Side-chain swaps in an antibody Fv against a Mycetocola ArsR family regulator

The site on this ArsR family transcriptional regulator from Mycetocola posed a problem of mixed chemistry. Acidic and basic side chains lay among nonpolar patches and exposed backbone, so an antibody had to cover the nonpolar surface while finding partners for the polar groups it buried. All structures and binding effects reported here came from computational prediction, not from laboratory measurement.

Target sequence: MLTIASRVDVMNRLGRAMADPTRSRILMMLLDAPSYPAVLSRELELTRSNVSNHLSCLRDCGIVVAEPEGRQTRYEIADPHLTAALNMLVEITLAVDENAACIDPACAVPGCCEPGADA

Starting Fv: VH: QVQLQESGPGLVAPSQSLSITCTVSGFLLESADMNWVRQPPGKGLEWLGMIRGNGDTDYNSALKSRLSISKDNSKSQVFLKMNSLHTDDTARYYCARLYRYAFDYWGQGTTLTVSS VL: DIVLTQSPASLSASVGETVTITCRASGNIDKKLAWYQQKQGKSPQLLVYYADILADGVPSRFSGSGSGTQYSLKINSLQPDDFGSYYCQHSDGKLSTFGGGTKLEIK

Co-folded model of the target and the binder:
Amino acid sequence: MLTIASRVDVMNRLGRAMADPTRSRILMMLLDAPSYPAVLSRELELTRSNVSNHLSCLRDCGIVVAEPEGRQTRYEIADPHLTAALNMLVEITLAVDENAACIDPACAVPGCCEPGADA
Amino acid sequence: QVQLQESGPGLVAPSQSLSITCTVSGFLLESADMNWVRQPPGKGLEWLGMIRGNGDTDYNSALKSRLSISKDNSKSQVFLKMNSLHTDDTARYYCARLYRYAFDYWGQGTTLTVSS
Amino acid sequence: DIVLTQSPASLSASVGETVTITCRASGNIDKKLAWYQQKQGKSPQLLVYYADILADGVPSRFSGSGSGTQYSLKINSLQPDDFGSYYCQHSDGKLSTFGGGTKLEIK
Repeated sequence: MLTIASRVDVMNRLGRAMADPTRSRILMMLLDAPSYPAVLSRELELTRSNVSNHLSCLRDCGIVVAEPEGRQTRYEIADPHLTAALNMLVEITLAVDENAACIDPACAVPGCCEPGADA
Repeated sequence: QVQLQESGPGLVAPSQSLSITCTVSGFLLESADMNWVRQPPGKGLEWLGMIRGNGDTDYNSALKSRLSISKDNSKSQVFLKMNSLHTDDTARYYCARLYRYAFDYWGQGTTLTVSS
Repeated sequence: DIVLTQSPASLSASVGETVTITCRASGNIDKKLAWYQQKQGKSPQLLVYYADILADGVPSRFSGSGSGTQYSLKINSLQPDDFGSYYCQHSDGKLSTFGGGTKLEIK
């Protein structure tokens, strides 16, 4: 049985999902349309197992849903409001200092940039 | 950029068959749910059927016996075939993509007139 | 199969007024309802999907609402360019259907 995540939990799940470049590329593909592991593997030049692992992570976070479609599994973003929000997020422009650490082990901010717990 | 364009015969006699092609660009047809919708002159919109990314089809139950939708992913084309035409089939025929339970992209439509 | 009953069939209003068009479904459609605007001789254009999400580029004076079987499209501060026909639509991911349409005429 699925339950509704708290607003803080939603934010945390999205952050963990987007922190991986490969999962971000997969999410970008799903913003345009539902997709299939074979299509994602081909278009993103990733192995089928790599795609399947990332899709499982996204599904376990509640971000995507999987639906059997004959011999294939169709994936799409679980909530149309999430799709709309992510489309707005990709419009953001960040001015970055390439010499400044961004939440990595070299970051000098006390207590802020420690490596997070990956499962 | 996304484009959908219908092409068809324009004029067809009753009892014959219709074949209309939708050519798409700007997205992968093999991941898309493509639909056909028609609109008789001065009337509302009527959904005809859908072909999903995997090739499965669903049709308007009232027209199912006369309809066939197919596609060619390599040519980015979707096909509508309708048999046993009558004058009531006169309409503008659209192809459209279903995404997030809505038709987000539409072609300009092609007019079919069924007349002796 | 889901049937959508759209009302009113036609509506006249003045520029600057607020109008509401309704769409009633024959069963629960769980917010899987969209609204389209169609101007004379043109293809339909998506306004609202999933009952209340505005499509890209649609002015904020358009809004959708509803749940279950009852849905509405609201147009605030009606502009001359808003005249035309409006349709609601439902899809469950397999089958789709349209409401009968509403003609909106600007006085």

Antibody residues carry the prefix HC (heavy chain) or LC (light chain) and are numbered sequentially along each chain; residues without a prefix belong to the target. Each mutant was made from, and compared with, the best design so far, termed the current lead.

Mutant 1. The predicted effect of HC Y99->L, in CDR-H3, was a reduction in binding. The tyrosine had hydrogen-bonded to the backbone of L30 and L31 and rested against L31, D32, A33 and P34, where a target helix runs into a loop. Leucine offers neither a hydroxyl nor a broad ring, and either loss could have mattered. The mutant could not be placed reliably on the target, and tyrosine was retained.

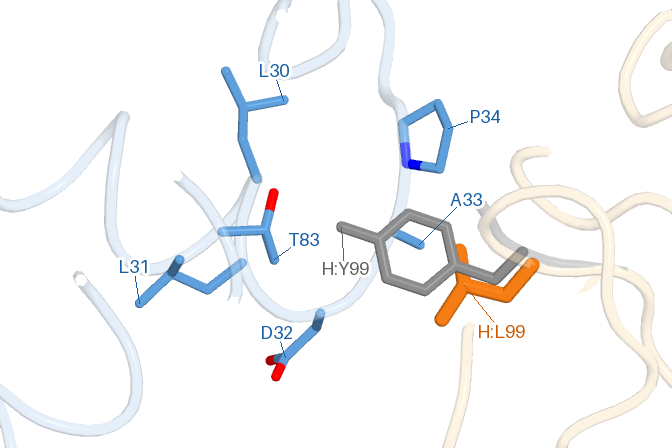
HC Y99->L beside target L30 to P34 and T83, with the old side chain in gray, the new one in orange and target residues in blue. The close-ups each come from a single predicted structure, whose polar contacts are dashed; the text goes by what most predictions agree on, which may be fewer bonds.

Mutant 2. When HC S31->L was applied in CDR-H1, predicted binding persisted essentially unchanged. Serine had only grazed the A33 to Y36 loop and V39, whereas leucine settled against S35, Y36 and V39. Elsewhere, the hydrogen bond from HC R97 to the D32 backbone disappeared, possibly offsetting the added packing. The swap was not kept.

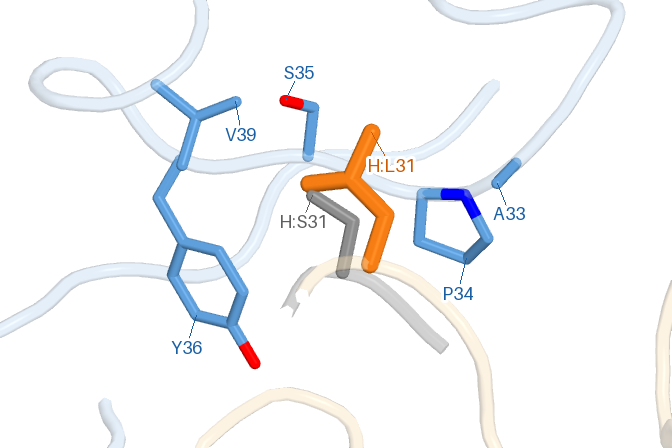
HC S31->L with target A33, P34, S35, Y36 and V39.

Mutant 3. With HC S31->P, the modelled antibody held the target more firmly. Proline turned serine's glancing contact into packing against S35, Y36 and V39. HC N54 also came to lie against Y36, while LC D52 lost its hydrogen bond to H81. Since leucine had reached the same residues without benefit, proline's advantage may have come from its compact shape or from stiffening CDR-H1. This mutant became the current lead.

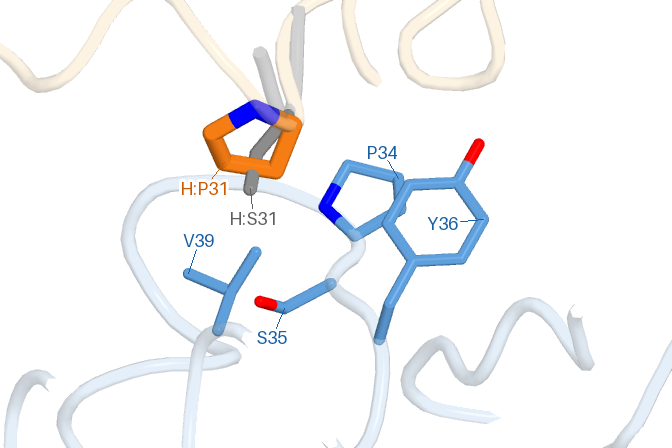
HC S31->P with target P34, S35, Y36 and V39.

Mutant 4. HC L28->F, also in CDR-H1, sent predicted binding down relative to the current lead. Leucine had leaned on the helix residue E43, whose side chain has a nonpolar stem beneath its charge. The larger, flatter phenylalanine may have fitted poorly there, but its binding geometry was too uncertain to confirm this. Leucine stayed.

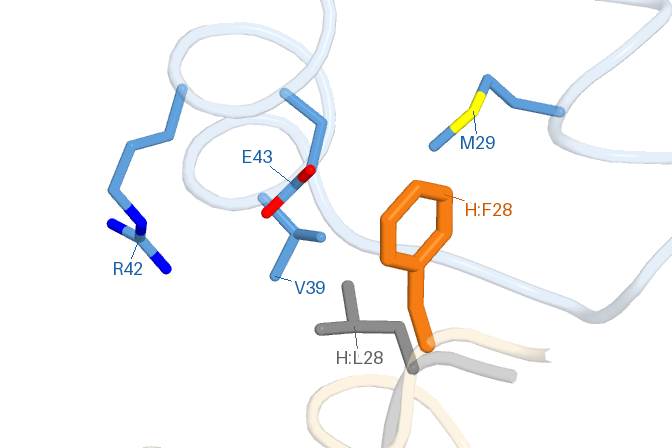
HC L28->F with target M29, V39, R42 and E43.

Mutant 5. The model suggested that HC R97->E, at the base of CDR-H3, severely hindered recognition of the target. Arginine had hydrogen-bonded to the D32 backbone. Glutamate cannot donate such a bond and would bring negative charge toward an acidic residue, both plausible penalties. No dependable arrangement of the complex emerged, and the swap was discarded.

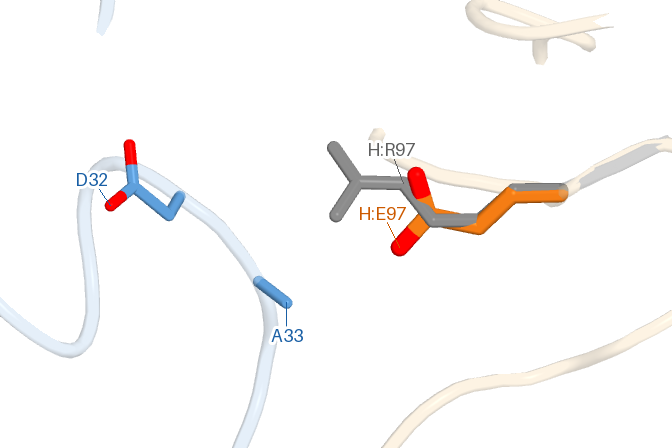
HC R97->E near target D32 and A33, with the mutant overlaid on the earlier design's pose.

Mutant 6. HC R97->N was likely a major setback for binding. Asparagine is neutral and can donate hydrogen bonds, but was probably too short to reach the D32 backbone; its placement on the target was also unresolved. Charge repulsion therefore could not explain both results at this position. Nor, apparently, could the hydrogen bond alone, which mutant 2 had lost without net cost. Arginine was kept, and its length and positive charge may also have supported the loop.

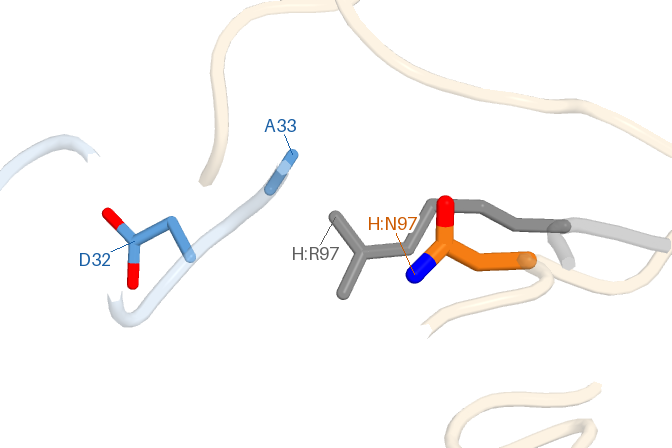
HC R97->N near target D32 and A33.

Mutant 7. Judged against the current lead, the computed effect of HC N54->S in CDR-H2 was an improvement. Asparagine had packed against Y36 and E69, hydrogen-bonding to E69 and, through its own backbone, to Y36. Serine left Y36 but kept the E69 contacts and added a bond to that residue from its backbone. HC G53 took over the bond to Y36, and HC R52 packed against E69. The smaller side chain apparently let the loop sit closer to this target strand, even though HC D56 now approached the like-charged E69. This mutant became the current lead.

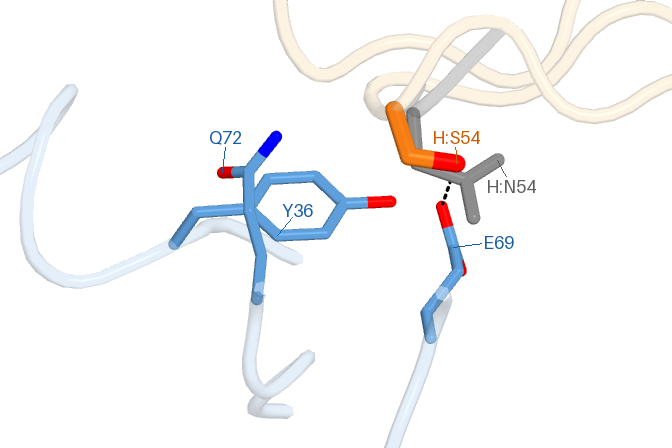
HC N54->S with target Y36, E69 and Q72.

Mutant 8. When LC Y50->G was introduced in CDR-L2, predicted binding weakened. The tyrosine ring had covered P80 and H81 at the start of a target helix, and glycine made no lasting contact. LC I53 also lost its packing on both residues, and the LC D52 hydrogen bond to H81, which had returned in the current lead, was lost. The ring thus seemed to steady the whole light-chain patch, and it was retained.

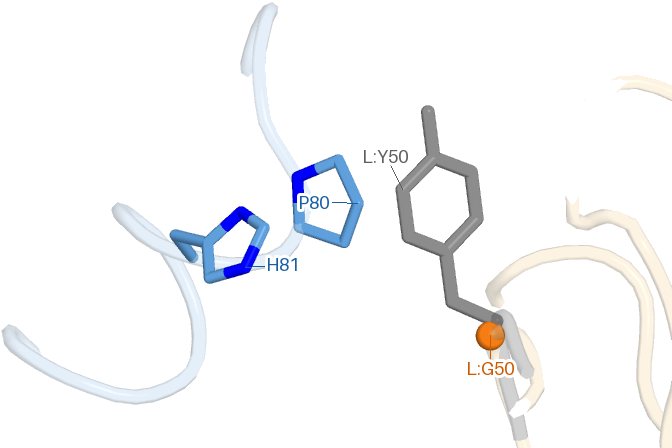
LC Y50->G with target P80 and H81.

Mutant 9. With HC R52->Y in CDR-H2, the antibody was predicted to hold the target far less firmly. Arginine had formed a salt bridge with E69 and packed against E69 and R74, despite sharing the latter's charge. Tyrosine preserved only the E69 packing. HC S54 gained packing and a backbone hydrogen bond with Y36, and HC D56 moved away from E69, but these changes did not compensate. The acidic strand appeared to need a cationic partner, and arginine stayed.

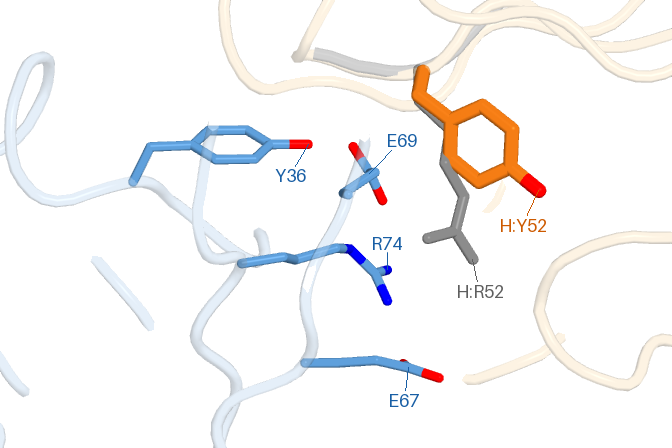
HC R52->Y with target Y36, E67, E69 and R74.

Mutant 10. LC K31->Y, in CDR-L1, left computed binding flat against the current lead. Lysine had merely brushed H81, and tyrosine found no consistent partner, as might be expected at the rim of an interface. The backbone bond from HC G53 to Y36 also dropped out without evident cost. The swap was not adopted.

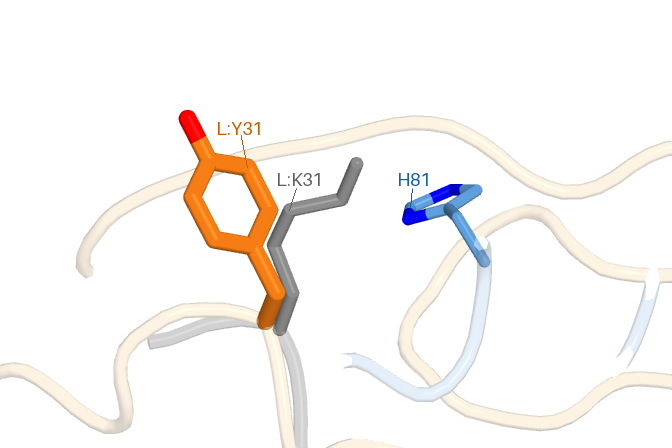
LC K31->Y near target H81.

Mutant 11. The model suggested that HC F27->Q, in CDR-H1, did not appreciably affect recognition. Phenylalanine had made only marginal contact with D32, and glutamine formed no persistent interaction. There was apparently little to lose here, and the current lead was unchanged.

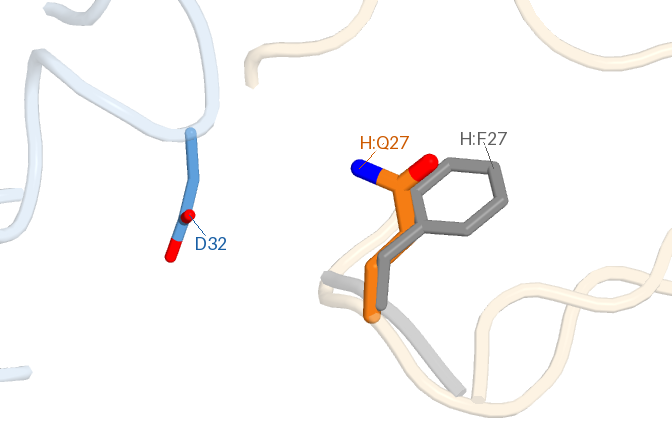
HC F27->Q near target D32.

Mutant 12. HC G53->L, in CDR-H2, was likely a severe loss for binding. Glycine had hydrogen-bonded through its backbone to Y36, and the mutant had no well-defined binding position. Because mutant 10 had tolerated losing that bond, the more probable cause was crowding by leucine or loss of a backbone conformation that suits glycine. Glycine was retained.

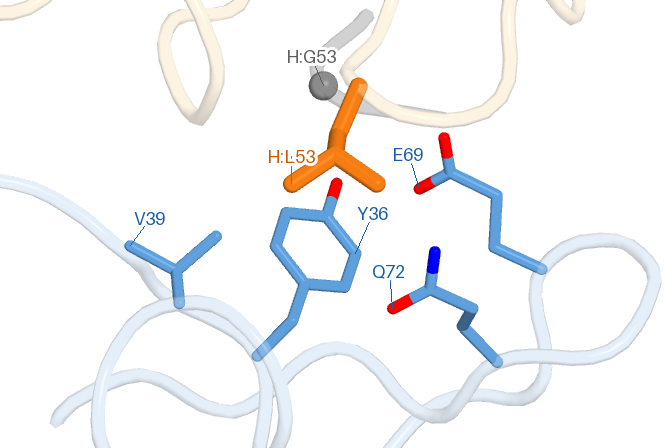
HC G53->L with target Y36, V39, E69 and Q72.

Mutant 13. The predicted effect of LC Y50->F on binding was neutral. Phenylalanine covered P80 and H81 as tyrosine had. Together with the glycine result, this suggested that the ring did the work and the hydroxyl was dispensable. The current lead kept its tyrosine.

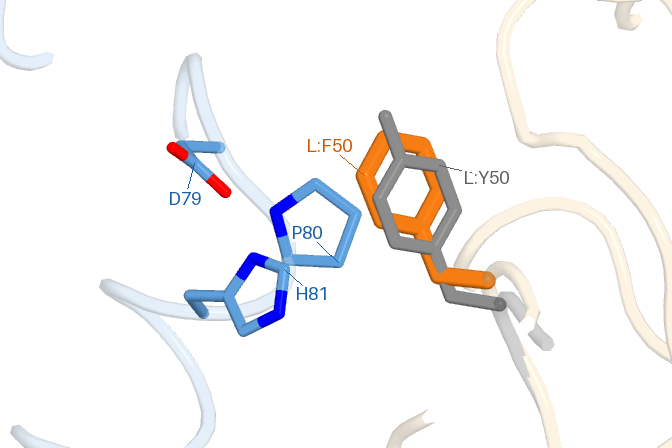
LC Y50->F with target D79, P80 and H81.

Mutant 14. When HC R100->Q was applied in CDR-H3, modelled binding strengthened. Arginine had been only loosely in touch with P80 and T83 in the current lead. Glutamine packed against both and hydrogen-bonded to T83 and the I77 backbone, while HC Y99 extended its packing to T83. The shorter, neutral amide, which can both donate and accept hydrogen bonds, seemed better matched to these uncharged groups. The swap was kept.

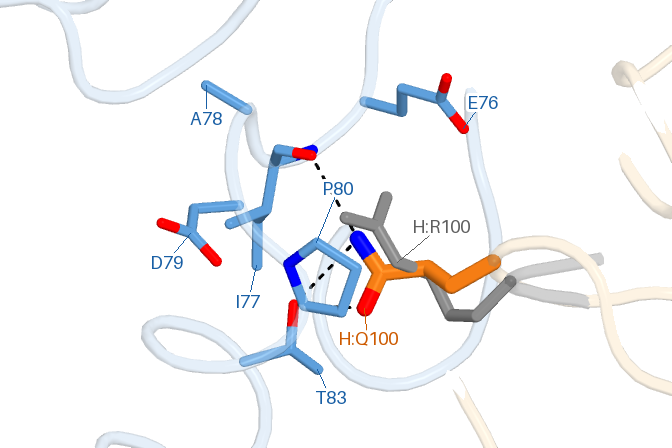
HC R100->Q with target E76 to P80 and T83.

Mutant 14 was the best design overall, combining HC S31->P, HC N54->S and HC R100->Q. Its predicted binding was far better than that of the starting Fv, and its interface was modelled with confidence.

Final Fv: VH: QVQLQESGPGLVAPSQSLSITCTVSGFLLEPADMNWVRQPPGKGLEWLGMIRGSGDTDYNSALKSRLSISKDNSKSQVFLKMNSLHTDDTARYYCARLYQYAFDYWGQGTTLTVSS VL: DIVLTQSPASLSASVGETVTITCRASGNIDKKLAWYQQKQGKSPQLLVYYADILADGVPSRFSGSGSGTQYSLKINSLQPDDFGSYYCQHSDGKLSTFGGGTKLEIK

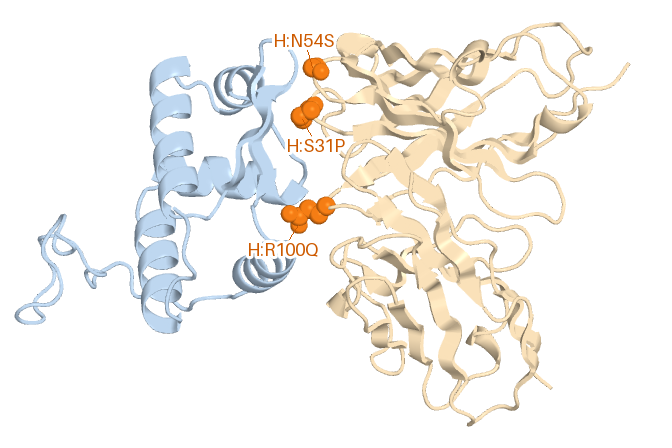
The final complex, with the target in pale blue, the antibody in pale orange and the side chains that differ from the start as orange spheres.

The predictions favored an interface carried mainly by the heavy chain. In CDR-H3, they preferred the long, cationic HC R97 at D32, the hydroxyl-bearing ring of HC Y99 along L30 to P34, and a neutral amide at HC 100 for I77, P80 and T83. In CDR-H2, they preferred HC R52, which finally formed salt bridges with both E67 and E69, followed by glycine at HC 53 and a small polar residue at HC 54. CDR-H1 did best with proline at HC 31 against S35, Y36 and V39, and leucine at HC 28 against E43. Salt bridges from HC E30 to R42 and HC D33 to R74 were present in both the starting and final designs but were not tested. On the light chain, either tyrosine or phenylalanine at LC 50 served P80 and H81.

The predictions disfavored added bulk at HC 28 or HC 53, loss of the rings at HC 99 or LC 50, and replacement of the arginines at HC 52 or HC 97. The swaps tried at the peripheral HC 27 and LC 31 made little predicted difference.